Client: The target is the flagellar protein FliJ from Bacillota: MKPFVFRLQTALDLRLKEEEMLKEKLCRATEDYKKRLKALEELRVRLTEIQDVIRGKSRRDIDVSEIVRYEDFIPVLAGRIETQKAAVEESRQEMERIRHDLVETMKDRKVLEKLRTGHYQEYVKESLREEQKQIDEMATTGYVHKDSVM

The starting design is an 87-residue minibinder: DDDDDDDDEERSEERKLVLAIFMRMFERLQRSADDDDDDDSEENREAIRKLGQSLREVLSDDGGGDDDDDEKVKYLASQFLKFLKKQ

This is the structural model for those sequences.
């Protein structure tokens, strides 16, 4: 009885390699998304701090020229927040695109694994047929030697 | 003379499934290369063109029996694997 060999194993190994690469790519894209999200939250915190100073929630002396500089900076910071919001959404879309590719690759791997299972089942059936053929040949040889009654 | 038809249909369906898998992989690689603007992208695009040629050669070559189809699939898989390892 010969060992089972799956003729498409190289194609299956290829899918496994691609799946591994996409998982690493997804991990990096997720880290990038989290990094951009953190930068956005930091900008929002900075805006809140400046607004608190202008509203007089600061404990120390602040002169009029300082307040004017803070007020002039608010539109600049708001623009940076809008830019960062777009960067966060861009990284989110890239992360989701990679996730979609990973799911597609996993589906393709499952197709090849199903083929492997079917080929293995055919291999088992042929092995059993060969074993039965050998048993039948042994019975025929034994029958030829059982000539003693007559 | 009477048992080749069923095996040929199953082998044909199997080949279609495997080739569709390679086509999807090629399309993903092509999409990824089109989105990439760095200096390495031209070398990468040329490698992807060569993969496309190999795929078209296998698709257009309808000849041979089951052993020939196995060798074509093995060849395609090795070409794609070389490309991925280079990445």
């Amino acid at each position: 009885m010969k060992p089972f060999v799956f003729r498409l194993q190289t194609a299956l190994d290829l899918r496994l390699k691609e799946e591994e690469m996409l998982k690493e790519k997804l991990c990096r894209a997720t880290e990038d998304y989290k990094k951009r999200l953190k930068a956005l939250e930091e900008l929002r915190v900075r805006l809140t701090e400046i607004q608190d100073v202008i509203r007089g929630k600061s404990r120390r002396d602040i002169d009029v020229s300082e307040i004017v500089r803070y007020e002039d900076f608010i539109p600049v910071l708001a623009g940076r927040i809008e830019t960062q919001k777009a960067a966060v959404e861009e990284s989110r879309q890239e992360m989701e695109r990679i996730r979609h590719d990973l799911v597609e690759t996993m589906k393709d791997r499952k197709v090849l694994e199903k083929l492997r299972t079917g080929h293995y089942q055919e291999y088992v059936k042929e092995s059993l047929r060969e074993e039965q053929k050998q048993i039948d040949e042994m019975a025929t040889t034994g029958y030829v030697h059982k000539d003693s009654v007559m | 003379d009477d048992d080749d038809d069923d095996d040929d249909e199953e082998r044909s369906e199997e080949r279609k499934l495997v080739l569709a898998i390679f086509m999807r992989m090629f399309e993903r690689l092509q999409r990824s290369a089109d989105d990439d603007d760095d200096d390495d992208s031209e070398e990468n695009r040329e490698a992807i063109r060569k993969l496309g040629q190999s795929l078209r050669e296998v698709l257009s070559d309808d000849g041979g029996g089951d052993d020939d189809d196995d060798e074509k699939v093995k060849y395609l898989a090795s070409q794609f694997l070389k490309f991925l390892k280079k990445q």

Where do they meet?

Consultant: The site spans two FliJ helices and the loop residues Arg7 and Leu8, mixing hydrophobic side chains such as Leu14, Val111 and Leu112 with charged ones such as Glu18 and Asp108. The binder starts out facing it with helices 1 and 3. All structures and binding effects here are model predictions, untested by any assay.

Client: The first round is F22P/R28L. Binder Phe22 rests on target Leu14, while Arg28 pairs with target Glu18, touches Asp101, hydrogen-bonds to Thr105 and sits near the like-charged Arg15.

Consultant: The predicted effect is strongly negative, and no reliable pose emerges. Proline probably disrupts helix 1, though the mutations aren't separated.

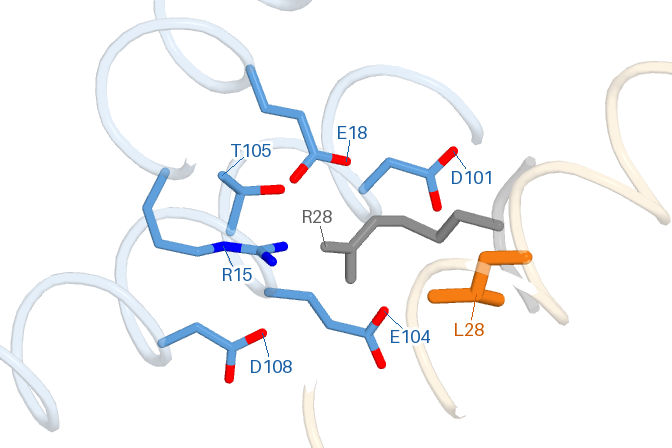
R28L overlaid on the earlier pose near target Arg15, Glu18 and Asp101, with the old side chain gray, the new orange and target residues blue. These views use one predicted model apiece and draw its polar contacts as dashes; the text follows the consensus of the predictions, so the two can differ.

Client: What about F22I alone, at that Leu14 contact?

Consultant: It is less likely to bind, by the model. Isoleucine only grazes target Leu14, perhaps lacking the ring's reach.

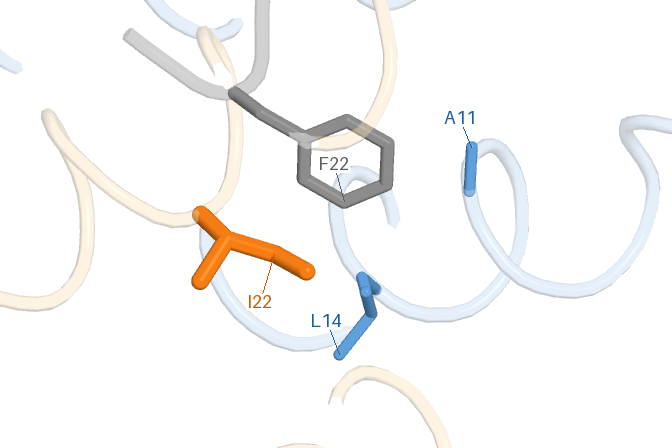
F22I beside target Ala11 and Leu14.

Client: And E10V/R28K? Binder Glu10 has no lasting contact, while Arg28 has those polar partners.

Consultant: Predicted binding falls sharply, leaving the placement uncertain. Lysine keeps the charge, and valine favors helices less than glutamate, but neither can be singled out.

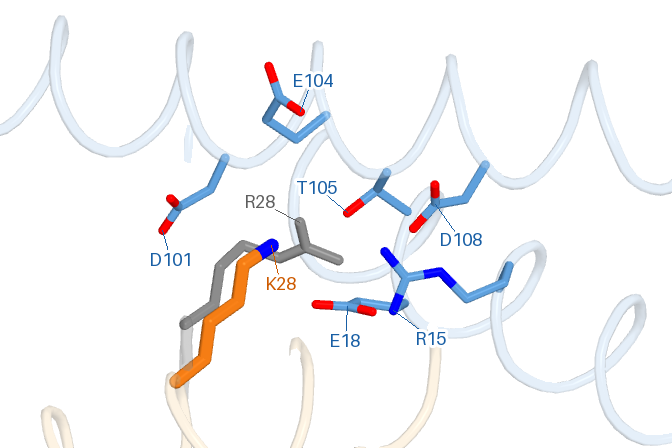
R28K near target Arg15, Glu18, Asp101 and Thr105.

Client: What if R28V alone replaces that arginine?

Consultant: The predicted effect is neutral. The pose shifts, and valine merely brushes target Arg15 and Glu18. Losing the salt bridge may be offset by relieving repulsion from Arg15, so arginine seems dispensable here.

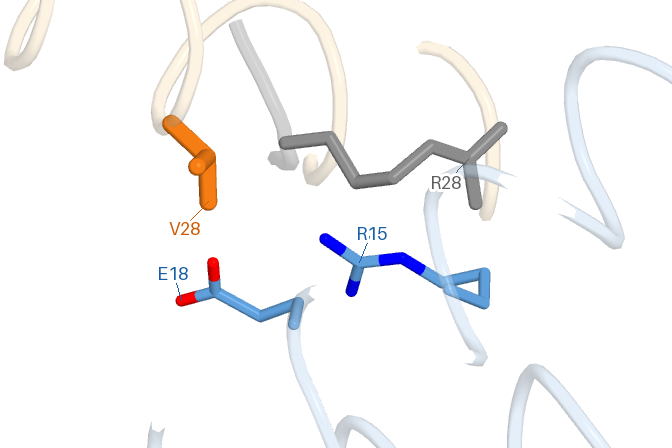
R28V near target Arg15 and Glu18, with the old binder overlaid on the new pose.

Client: Binder Leu17 lies against target Val111. How does L17F fare?

Consultant: Predicted binding hardly moves, so the starting design stays. The ring also reaches target Asp108 and Leu112, but binder Ile21 loses Leu112, suggesting a simple trade.

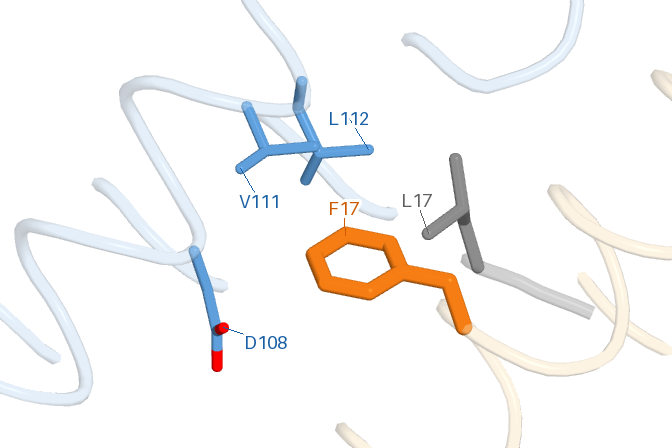
L17F with target Asp108, Val111 and Leu112.

Client: Take I21T/L84Y. Binder Ile21 nestles against target Arg15, Asp108 and Leu112, and Leu84 against Glu18 and Met21.

Consultant: By the model, this is far less likely to bind, with no dependable pose. Small, polar threonine may cover Leu112 poorly, or tyrosine may crowd its neighbors.

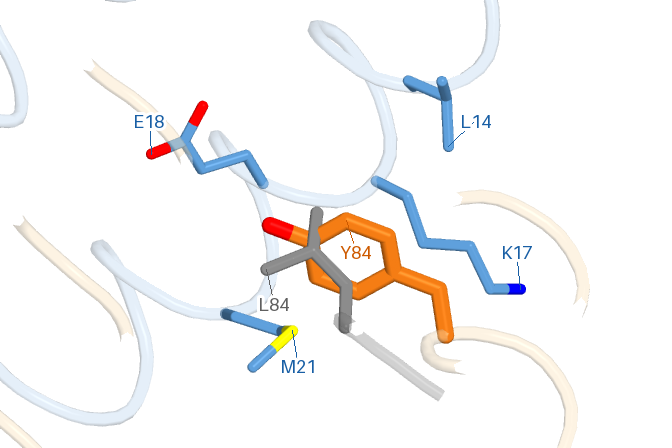
L84Y near target Leu14, Lys17, Glu18 and Met21.

Client: Binder Asp35, in a loop, forms a salt bridge with target Arg97. What does D35N do?

Consultant: The prediction is essentially unchanged. Asparagine scarcely reaches Arg97, so that bridge probably contributes little.

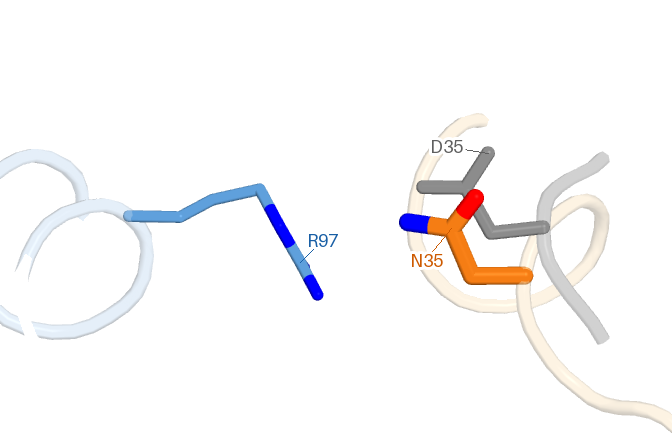
D35N beside target Arg97.

Client: And E14M/D35N? Besides that Asp35 bridge, binder Glu14 pairs with target Arg7, leans on Leu115 and hydrogen-bonds to His119.

Consultant: Here the predicted effect is negative, and the pose is unreliable. Since D35N alone is neutral, E14M is the likely cause, as methionine cannot reproduce the carboxylate's polar bonds.

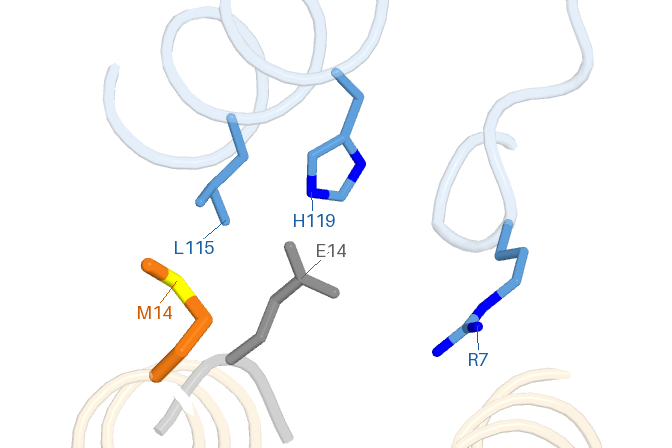
E14M among target Arg7, Leu115 and His119.

Client: What of E10Q, where the binder's glutamate has no regular partner?

Consultant: It makes no real difference to predicted binding. Glutamine finds no partner either, so this charge seems unimportant.

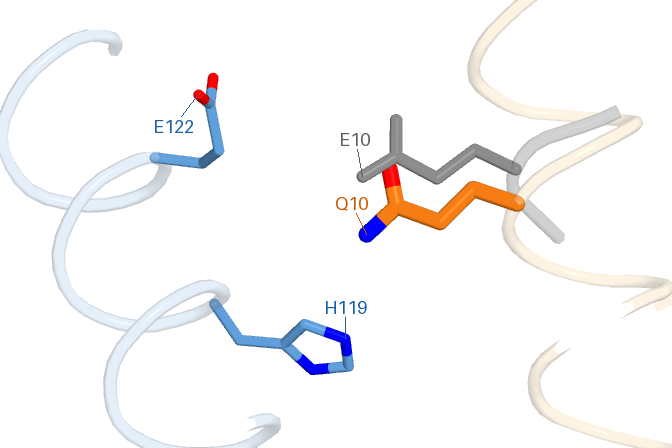
E10Q near target His119 and Glu122.

Client: Consider R24K/V73Y. Binder Arg24 forms a salt bridge with target Asp108, and Val73 just skims Leu8.

Consultant: The pair is less likely to bind, by the model, and has no convincing pose. Lysine might hold Asp108 less well, or tyrosine might be too bulky.

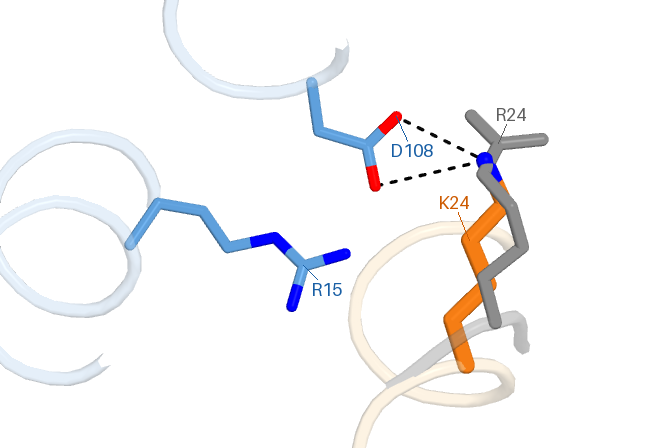
R24K near target Arg15 and Asp108.

Client: How about D35E, at the bridge to target Arg97?

Consultant: Its predicted effect is neutral. The longer acid keeps the bridge, and the position appears tolerant.

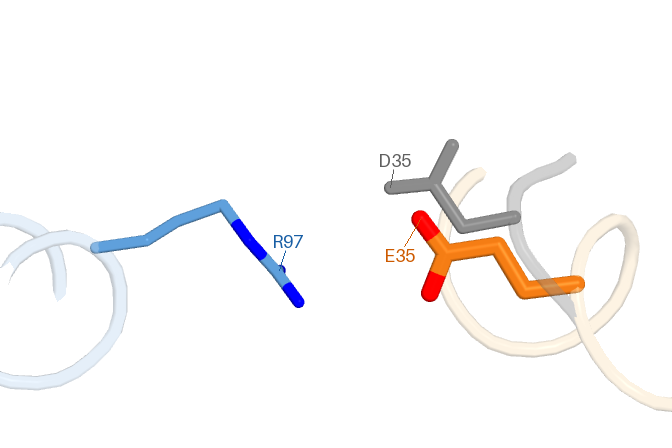
D35E beside target Arg97.

Client: And L84R, replacing the leucine on target Glu18 and Met21?

Consultant: Predicted binding stays about level, so the start remains the best design so far. Arginine makes only glancing contact with either, suggesting that this packing is optional.

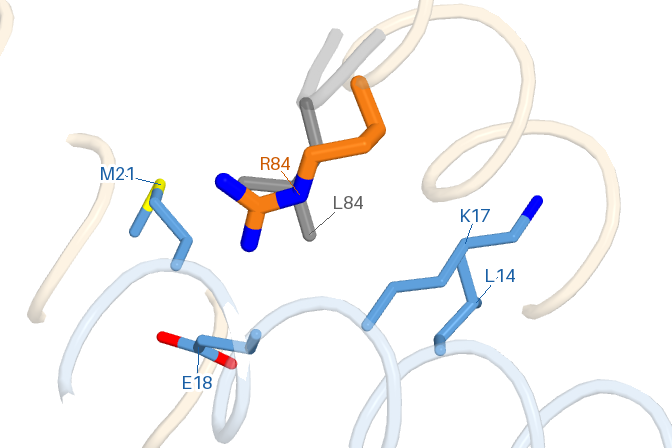
L84R near target Leu14, Lys17, Glu18 and Met21.

Client: This round is F22Y/K50M. Binder Phe22 sits on target Leu14, and Lys50, in helix 2, has no stable contact.

Consultant: The predicted effect is positive, making this the best design so far. The pose shifts: Tyr22 meets target Leu8 and Ala11, Met50 meets Thr10, and binder Leu51 reaches Leu14, while binder Glu14 loses its bridge to Arg7. Drawing helix 2 into nonpolar packing may explain the gain, though the credit can't be divided.

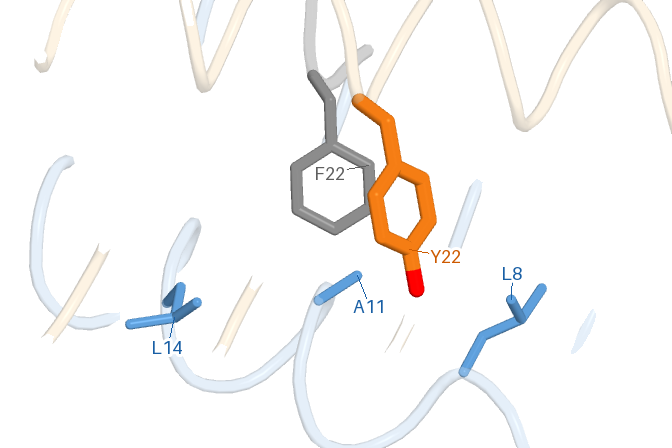
F22Y with target Leu8, Ala11 and Leu14.

Client: From there, what does Y22F/D39E do? Binder Tyr22 covers target Leu8 and Ala11, while Asp39 touches nothing consistently.

Consultant: That is less likely to bind, by the model. Phenylalanine keeps both contacts and Glu39 makes none, so contacts don't explain it. The hydroxyl may matter, but so may D39E.

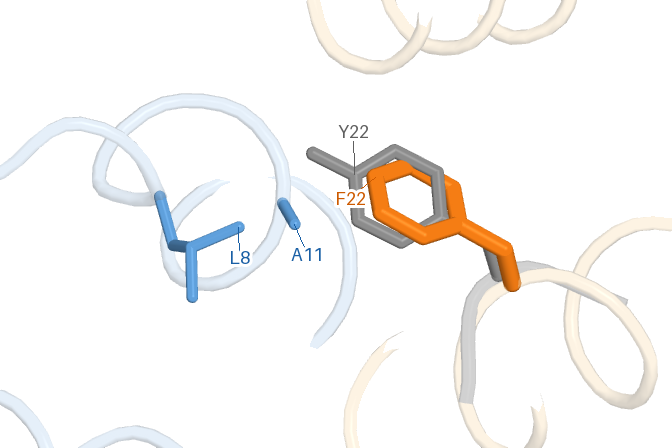
Y22F beside target Leu8 and Ala11.

Client: And I21L/Y22H? Binder Ile21 now packs against target Asp108, Val111 and Leu112, with Tyr22 on Leu8 and Ala11.

Consultant: The predicted effect is negative. Leu21 gains a backbone hydrogen bond to target Arg15 but loses Val111, histidine hardly meets Ala11 or Arg15, and binder Met50 leaves Thr10. Thinner nonpolar packing probably outweighs the new bond.

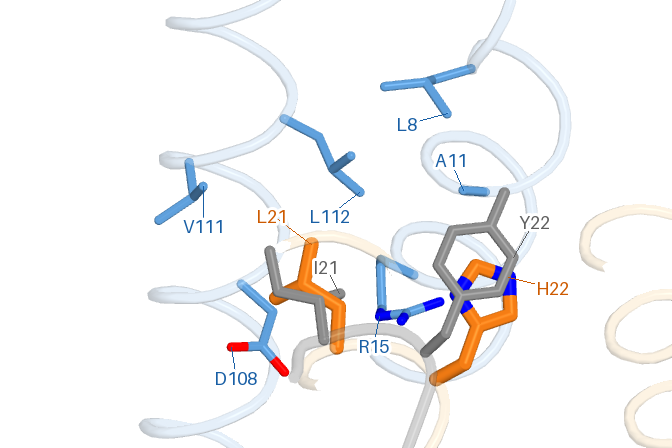
I21L/Y22H with target Leu8, Ala11, Arg15, Asp108, Val111 and Leu112.

Client: What about Y22L/R28Y? Alongside Tyr22's contacts, binder Arg28 now bridges to target Glu18 and Glu104 and hydrogen-bonds to Thr105 and the Asp101 backbone.

Consultant: The model makes it much less likely to bind, so F22Y/K50M stands. Leucine only skims target Ala11, while Tyr28 lies on target Glu18 and Leu22 without the salt bridges. Poorer filling at 22 is plausible, but either mutation could be responsible.

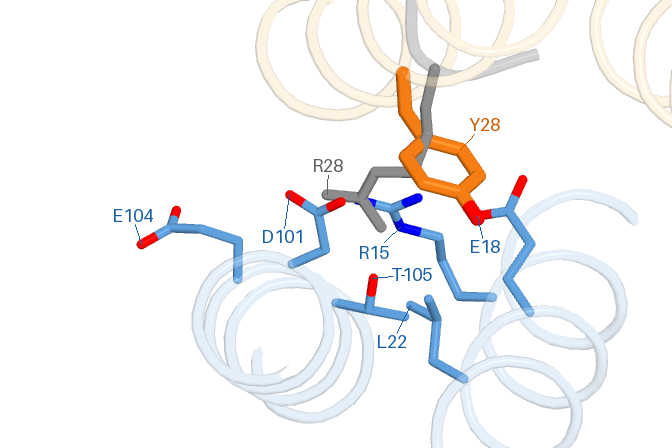
R28Y near target Arg15, Glu18, Leu22, Glu104 and Thr105.

Client: Binder Ser54, in helix 2, touches target Thr10. How does S54A fare?

Consultant: It is more likely to bind, by the model, and becomes the best design so far. Alanine contacts target Thr10 and Ala11, binder Met50 reaches Asp13 and Leu14, and binder Glu46 meets Lys17, although Arg28 loses several partners. A small, nonpolar, helix-favoring residue probably lets helix 2 settle closer.

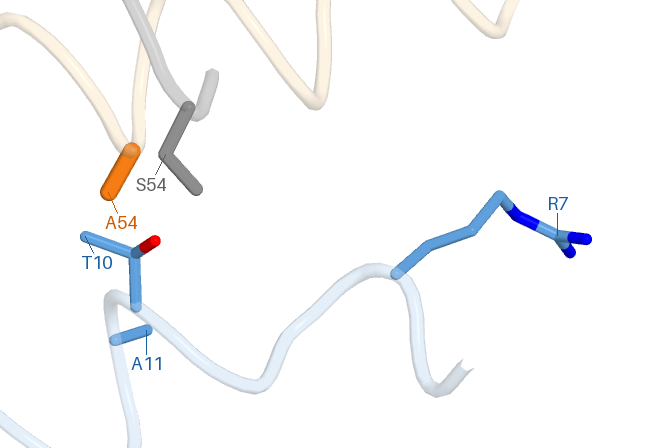
S54A near target Arg7, Thr10 and Ala11.

Client: Which design comes out best overall?

Consultant: The one carrying F22Y/K50M/S54A: DDDDDDDDEERSEERKLVLAIYMRMFERLQRSADDDDDDDSEENREAIRMLGQALREVLSDDGGGDDDDDEKVKYLASQFLKFLKKQ

By the model, it is far more likely to bind than the start, with a confidently predicted interface now formed by helices 1 and 2.

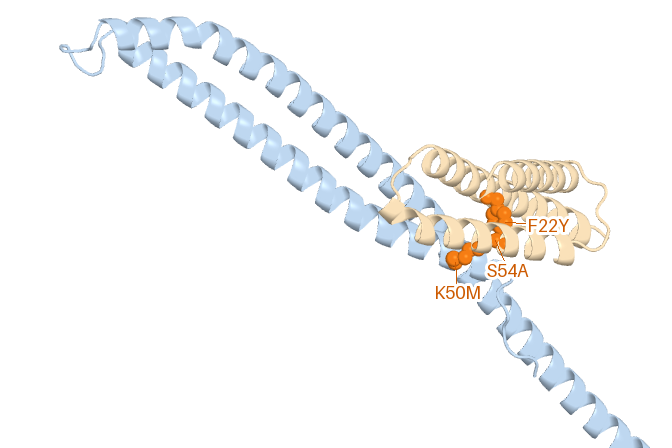
The final complex, with the target pale blue, the binder pale orange and side chains that differ from the start as orange spheres.

Client: So what does this target want from a binder?

Consultant: The predictions favor nonpolar packing bordered by polar bonds. On helix 1, binder Leu17 and Ile21 cover the target's Val111 and Leu112 patch, Val18 meets Leu8, Tyr22 meets Ala11, and Met25 meets Leu14. On helix 2, they favor methionine at 50 against target Asp13 and Leu14, and alanine at 54 against Thr10 and Ala11.

Around that core, binder Glu14 hydrogen-bonds to target His119, and binder Arg24, Arg31 and Asp61 pair with target Asp108, Asp101 and Arg7, though the value of those bridges is never isolated. Positions 10, 17, 28, 35 and 84 each tolerate a single mutation in the starting design.

The predictions argue against isoleucine at 22 and probably against losing the acid at 14. Proline in helix 1, other replacements for Tyr22 and changes to Ile21 also look risky, although that evidence comes only from paired mutations.